# Nanobody variants against a TfoX N-terminal domain-containing protein

The target was a TfoX N-terminal domain-containing protein.

Target sequence: MNGDGSALADRVRALLTAHSTREVPMFGGLSFMVDEKMVVSVRPGAELLAHVDPERSPHLVTLPGARPAEMGAGRAMGPGWISVSADVIEDDERLAFWVGEAVEYVGNR

Starting nanobody, numbered sequentially along the chain: AVQLQASGGGFVQPGGSLRLSCAASGFKFRPLSVGWFRQAPGKEREFVSYIYFFDNSPYYEDSVKGRFTISRDNSKNTVYLQMNSLRAEDTATYYCAATLRRSGYDNPERYAYWGQGTQVTVSS

This is the structural model for those sequences.
């Protein structure tokens, strides 16, 4: 049985091929680092955790499948941490959108 | 390796039109945004136009606004630059490039993939 997270990780890796990346087990999943900053993490069940610009967070959390990210038993991770549901990011353009928002934020820090 | 290919250049009289194409060689585009840049001999590469992959929002350098139109073919991995009302000042080698980024789109350093250029010559 292939894990949904393994297929999602492959898709994220493909989107980042032009970037210098490092993959680290973190946040309960496989985290992708660009310029030593976390951009996205692939969590169990193929859920995507994205670290995006906190100033864009009020808009971004309203998008399909997006919600404020949590750690442990419902503890909020704060502005700029967004979880995106697996069914939404089955769409390649939606996945690229979220990865792109995270990459954009890295470039601005 | 994925490479972009710009094509459609040529000779045209002032006031004429050309359509440039940008495509990935041998493989479908990943969902990436595309920018067009141009460079005349002895000059620095300058931004021309950009299209955001997610909603197809177009952006233009001031001197081409109203004359050039960028678009993307939804059924193909091809981005077009329609160039109308061409002027001698538009003579250059035109390049397309791709990026995940939506800001700094006028900065060539923000682009991860580049294509070979195509020559546009506007001559009376």
């Amino acid at each position: 049985m292939n894990g949904d997270g393994s297929a999602l990780a492959d898709r994220v890796r493909a989107l980042l091929t032009a970037h210098s990346t490092r993959e680290v087990p973190m946040f309960g999943g496989l985290s992708f680092m660009v310029d030593e900053k976390m951009v996205v993490s692939v969590r169990p069940g193929a859920e995507l955790l994205a670290h995006v610009d906190p100033e864009r967070s009020p808009h971004l959390v309203t998008l399909p499948g997006a919600r404020p990210a949590e750690m442990g038993a419902g503890r909020a991770m704060g502005p700029g941490w967004i979880s995106v549901s697996a069914d939404v990011i089955e769409d390649d353009e939606r996945l690229a959108f979220w990865v792109g928002e995270a990459v954009e934020y890295v470039g601005n820090r | 390796a994925v490479q972009l290919q710009a094509s459609g250049g040529g000779f045209v009289q002032p006031g004429g039109s050309l359509r440039l194409s940008c495509a990935a060689s041998g493989f479908k585009f990943r969902p990436l945004s595309v920018g067009w840049f141009r460079q005349a001999p002895g000059k620095e590469r300058e931004f021309v136009s950009y299209i955001y992959f997610f909603d197809n929002s177009p952006y233009y350098e001031d001197s081409v606004k109203g004359r050039f139109t960028i678009s993307r073919d939804n059924s193909k991995n091809t981005v077009y630059l329609q160039m109308n009302s061409l002027r001698a000042e538009d003579t250059a080698t035109y390049y397309c490039a791709a990026t995940l980024r939506r800001s700094g789109y006028d900065n060539p350093e923000r682009y991860a993939y580049w294509g070979q250029g195509t020559q546009v010559t506007v001559s009376s």

All structures and changes in binding were computed predictions, and none was checked by measurement.

## R to Y at position 110

The binder's R110, in CDR3, had no steady contact with the target. Where it became Y, predicted affinity was preserved, and the starting design remained the current lead. Y110 found no partner either, which may explain the tie, although the binder's R101 gained a salt bridge to target E104.

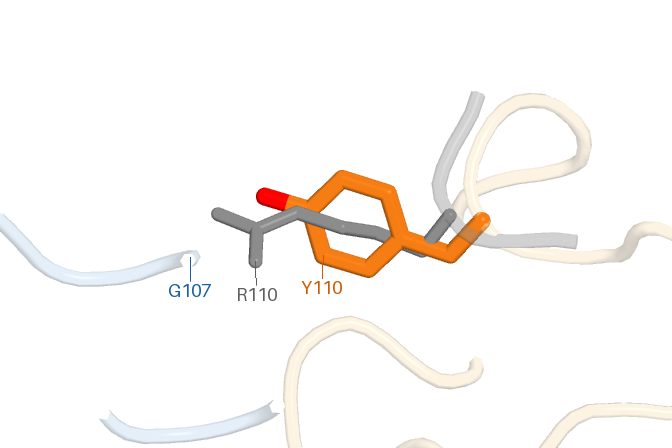
R to Y at position 110 near target G107, with the old side chain gray, the new one orange and the target blue. Throughout, dashed lines are the polar contacts of just the one model drawn; the discussion ignores those that don't recur across predictions.

## P to L at position 31 and A to I at position 112

The binder's P31, in CDR1, rested against target D92, E93 and A96, while A112, in CDR3, grazed target A18. Once they became L and I, the modelled interaction was strengthened, and both edits were carried forward.

L31 additionally reached target L15, and I112 settled against A18. The larger hydrophobic side chains probably buried more surface, though this mutant could not apportion the credit. The gain came despite lost contacts between binder R72, L100 and Y113 and target E93, L15 and T17, respectively.

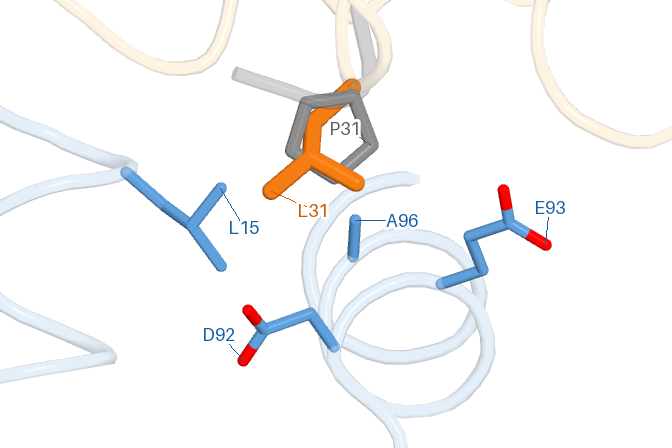
P to L at position 31, with target L15, D92, E93 and A96.

## S to T at position 103

In CDR3, S103 formed hydrogen bonds with target E104, including through the backbone. With T in its place, predicted binding was enhanced, and the edit was kept. T103 retained those bonds and also pressed against E104, while binder I112 reached target H19. Threonine's extra methyl group likely added packing without sacrificing the hydroxyl.

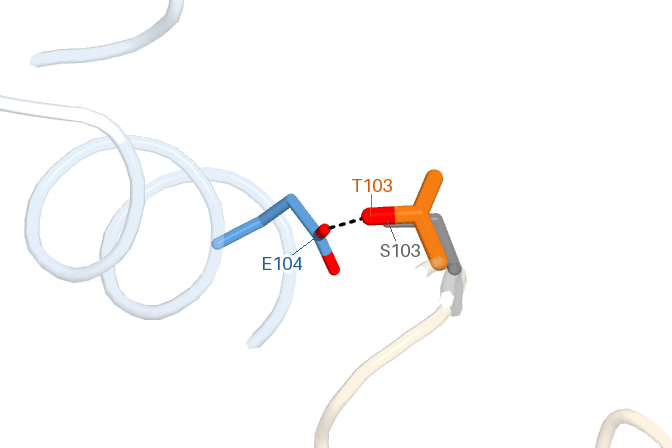
S to T at position 103, with target E104.

## L to T at position 31

The current lead's L31 touched target L15, D92, E93 and A96. Changing it to T appeared highly detrimental to predicted binding. T31 held only D92 and A96, and CDR3 lost packing against target H19 and R56. The shorter, more polar side chain apparently could not span this helical patch as leucine had.

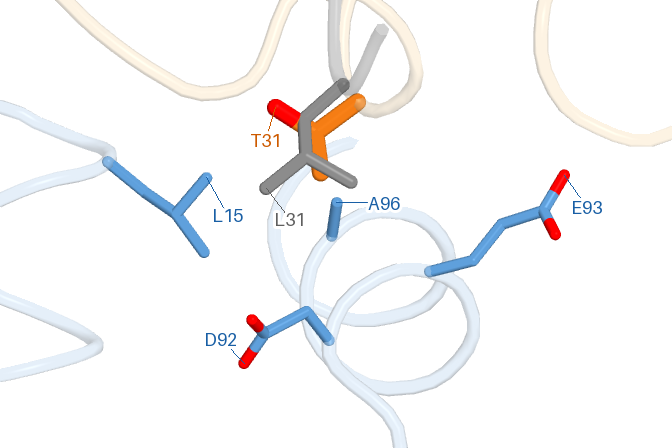
L to T at position 31, with target L15, D92, E93 and A96.

## P to T at position 58 and I to A at position 112

The binder's P58, in CDR2, had no stable contact, whereas I112 lay against target loop residues A18 and H19. Where they became T and A, computed affinity was about the same, so the current lead stood.

T58 remained unengaged and A112 only brushed A18, but binder Y113 regained its hydrogen bond to target T17. This hinted that L31 mattered more than I112 in the earlier pair, although the edit at 58 clouded the comparison.

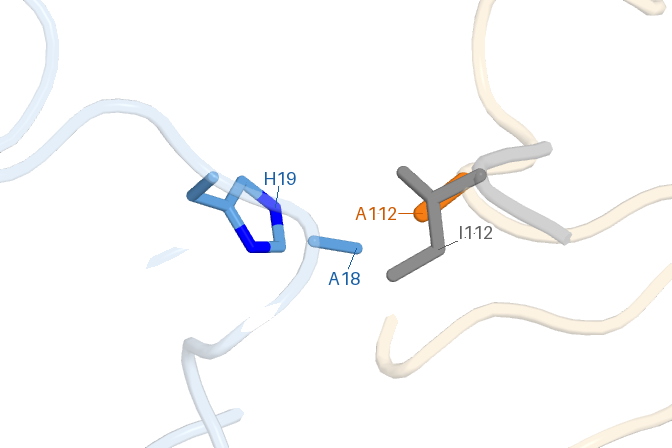
I to A at position 112, with target A18 and H19.

## F to M at position 54

In CDR2, F54 sat against target helix residues E93, R94 and F97. Once it became M, the predicted interaction was undermined. M54 touched the same residues, so the contacts alone did not explain the loss. A flat, rigid ring may have fitted beside F97 better than a flexible chain.

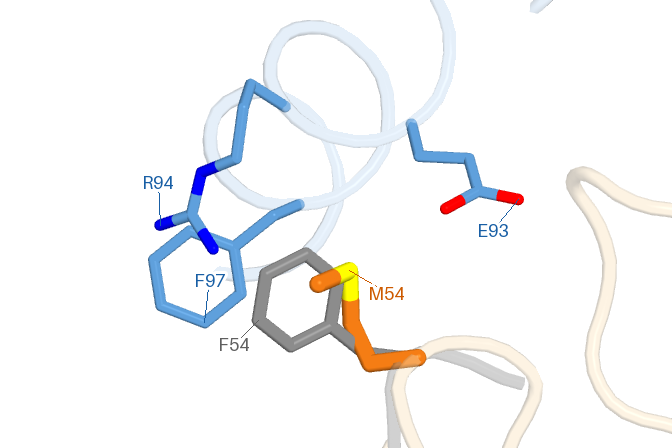
F to M at position 54, with target E93, R94 and F97.

## L to N at position 31 and L to K at position 100

The binder's L31 covered target L15, D92, E93 and A96, and L100, in CDR3, touched target H19. With N and K in their places, expected binding was sharply reduced. The mutant could not be placed reliably on the target. Polar groups are costly to bury, a plausible reason, but neither edit was isolated.

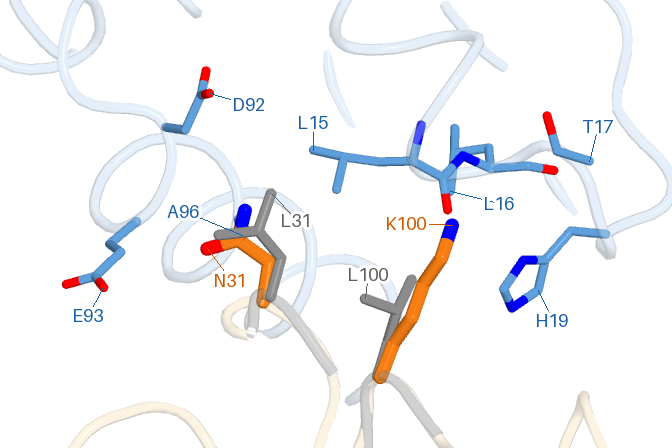
L to N at position 31 and L to K at position 100, overlaid on the earlier pose near target L15, H19, D92, E93 and A96.

## F to W at position 53

In CDR2, F53 leaned on target A96. Replacing it with W appeared severely detrimental to modelled binding. No trustworthy arrangement of the complex emerged, so it was only an inference that the larger ring crowded the target helix.

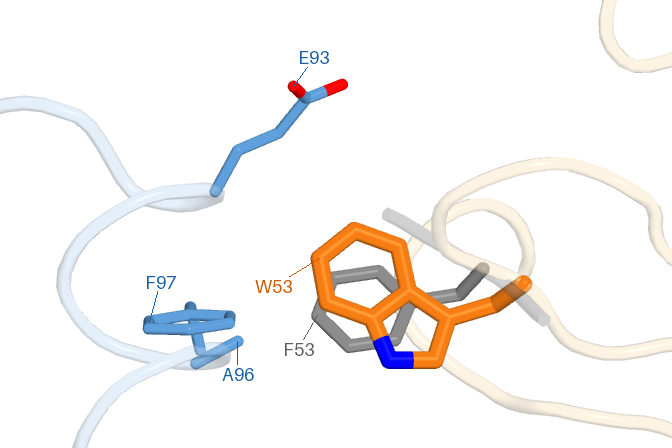
F to W at position 53, with target E93, A96 and F97.

## F to L at position 27 and Y to S at position 113

The binder's F27, in CDR1, contacted target A14 and L15, and Y113, in CDR3, contacted target A18. Where they became L and S, predicted affinity slipped. Neither smaller residue kept a steady contact, so lost aromatic packing at either site could have been responsible.

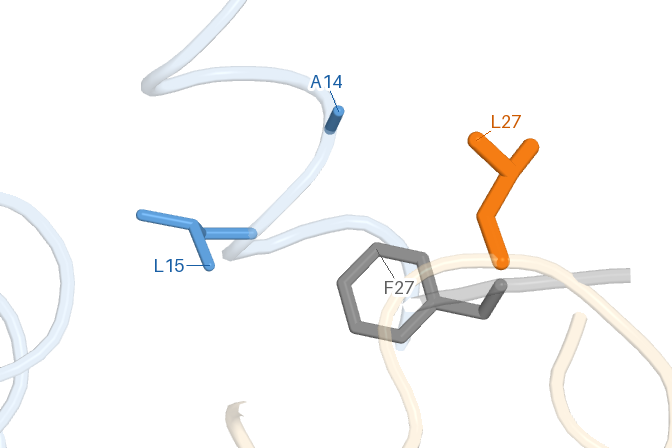
F to L at position 27, with target A14 and L15.

## L to F at position 32

In CDR1, L32 made no lasting contact with the target. Once it became F, the computed interaction was strengthened, and this mutant became the current lead. F32 lightly touched target L15, and binder F53 gained packing against target E93. With so little direct contact, the ring may have helped partly by positioning neighboring loops.

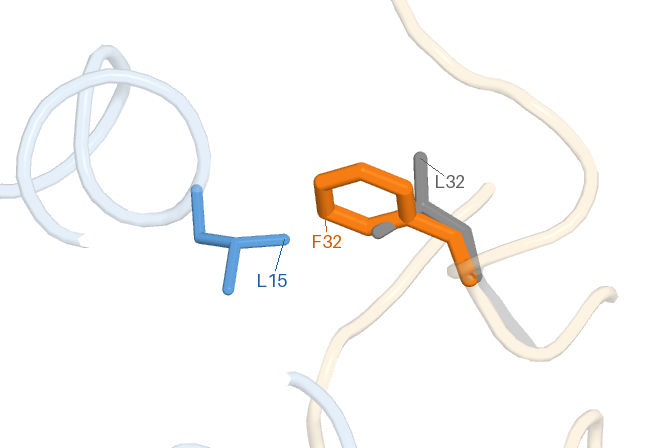
L to F at position 32, with target L15.

## R to S at position 30 and T to H at position 103

The binder's R30, in CDR1, formed salt bridges with target D92 and E93, while T103 hydrogen-bonded to and nestled against target E104. With S and H substituted, predicted binding was greatly reduced. The new contacts were uncertain. Lost charge pairing, crowding by histidine or both could have accounted for the drop.

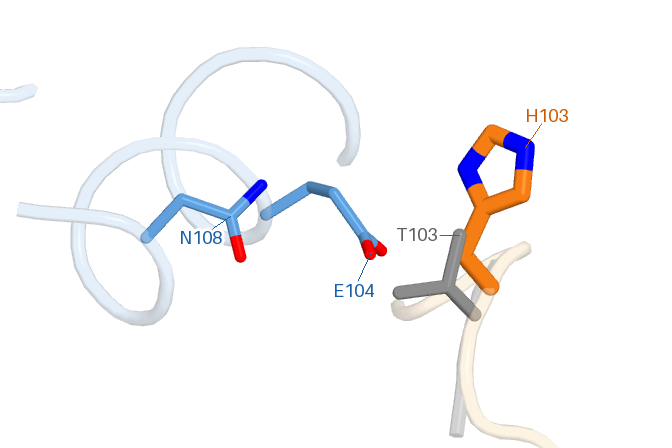
T to H at position 103, with target E104 and N108.

## F to H at position 54 and R to T at position 101

The binder's F54 touched target E93, R94 and F97. Its R101, in CDR3, lay along target E104 and G107, with a salt bridge to E104 and a hydrogen bond to N108. Changing them to H and T appeared strongly detrimental to computed binding. No dependable pose was found, perhaps because aromatic packing and charge pairing were weakened together.

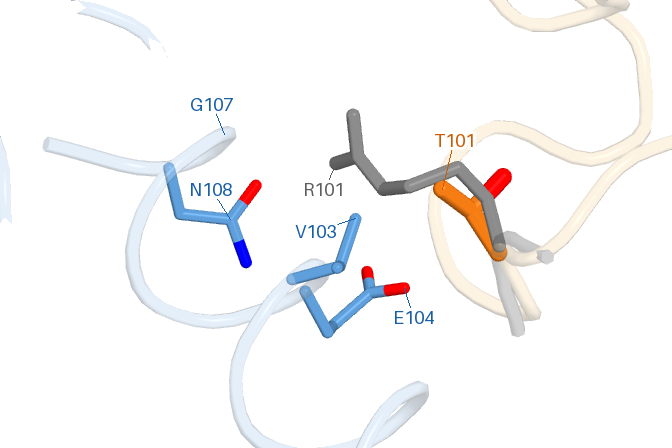
R to T at position 101, overlaid on the earlier pose near target V103, E104, G107 and N108.

## K to Y at position 28 and F to V at position 53

The binder's K28, in CDR1, formed a salt bridge with target D92, and F53 lay against target E93, A96 and F97. Where they became Y and V, predicted affinity fell steeply. The mutant's placement was unresolved. Valine may have been too short to replace the ring, but its effect could not be separated from tyrosine's.

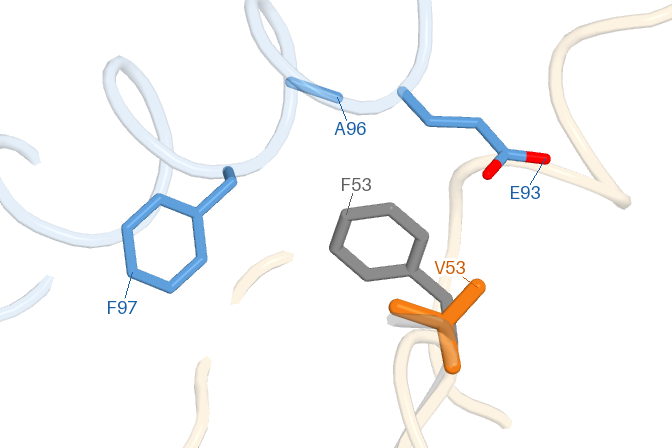
F to V at position 53, with target E93, A96 and F97.

## R to L at position 101 and R to P at position 102

The binder's R101 engaged target E104, G107 and N108. Its neighbor R102 formed a salt bridge with target E101 and a backbone hydrogen bond to E104, and touched target R56 despite their like charges. Once the pair became L and P, the modelled interaction was badly undermined.

L101 still touched target V103 and E104, and P102 touched E104, but their salt bridges and hydrogen bonds were gone. Binder T103 also lost its backbone bond to E104. Removing charge probably hurt, and proline, which lacks a backbone NH, may have distorted the loop.

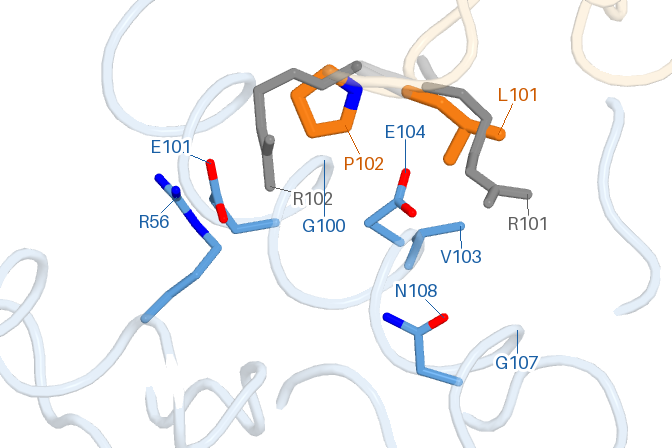
R to L at position 101 and R to P at position 102, with target R56, E101, V103, E104, G107 and N108.

## K to A at position 28 and F to L at position 29

In CDR1, K28 paired with target D92, while F29 had no consistent target contact. Changing them to A and L appeared beneficial to predicted binding, and both edits were kept. Neither new residue engaged the target steadily, so the contacts did not explain the gain. The K28 salt bridge seemed dispensable in this setting.

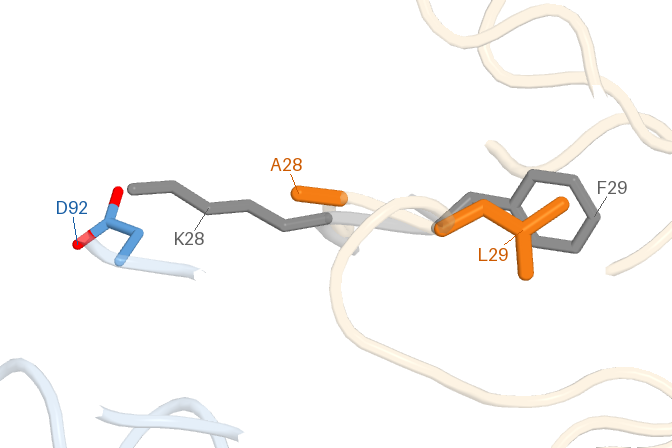
K to A at position 28 and F to L at position 29, with target D92.

## F to N at position 53

The current lead's F53 rested on target E93, A96 and F97. With N there, expected binding was reduced. N53 made no steady contact, and binder F54 lost touch with target E93, although binder R30 gained a salt bridge to it. The small amide likely left a hydrophobic patch uncovered.

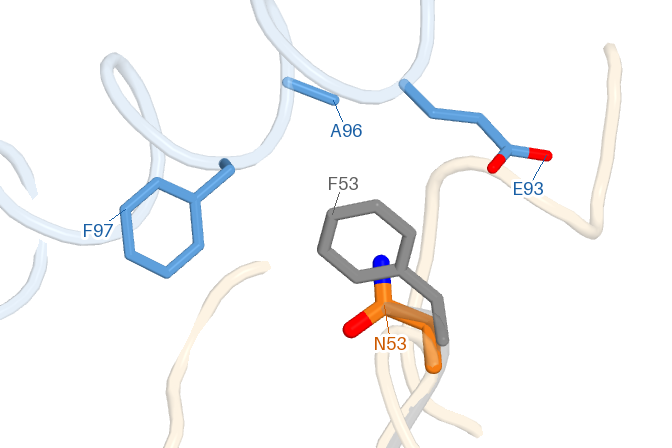
F to N at position 53, with target E93, A96 and F97.

## R to G at position 30 and T to D at position 103

The binder's R30 paired with target D92, and T103 held target E104 through hydrogen bonds and packing. Where they became G and D, predicted affinity dropped sharply. No reliable complex was obtained. Both edits made the binder more negative near acidic target residues, so either could have contributed.

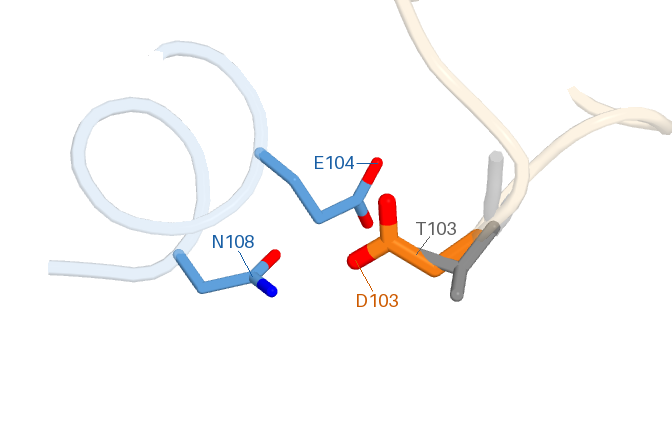
T to D at position 103, overlaid on the earlier pose near target E104 and N108.

## The final design and what the predictions favored

The best design combined K to A at position 28, F to L at 29, P to L at 31, L to F at 32, S to T at 103 and A to I at 112. Its predicted binding was far better than the starting design's, and its interface was modelled with confidence.

Final sequence: AVQLQASGGGFVQPGGSLRLSCAASGFALRLFSVGWFRQAPGKEREFVSYIYFFDNSPYYEDSVKGRFTISRDNSKNTVYLQMNSLRAEDTATYYCAATLRRTGYDNPERYIYWGQGTQVTVSS

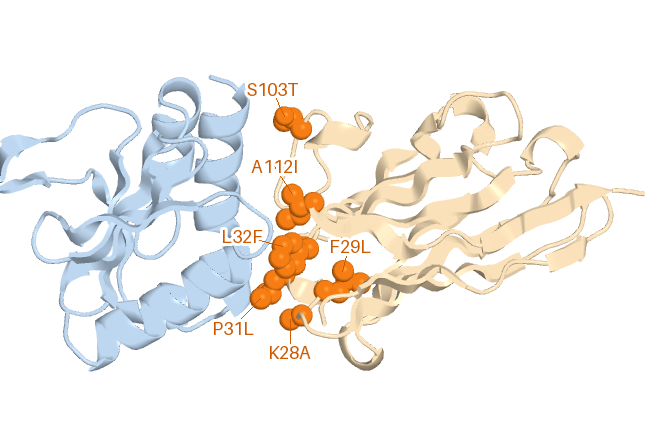
The final complex, with the target pale blue, the binder pale orange and the changed side chains as orange spheres.

The predictions favored well-fitted hydrophobic side chains against target L15 and the helix from D92 to F97: leucine at binder position 31 and phenylalanine at 32, 53 and 54, with R30 pairing with target D92 alongside. Against the target's acidic E101 and E104, they favored arginines at binder positions 101 and 102, though these were changed only in paired edits, and threonine at 103. Binder L100, I112 and Y113 covered the target loop at A18 and H19, where position 112 seemed tolerant.

The predictions disfavored a short polar residue at binder position 31, methionine at 54, and either a bulkier ring or a small side chain at 53. They also argued against paired edits that removed the aromatic rings at 27 and 113, or that removed R30 while placing histidine or aspartate at 103.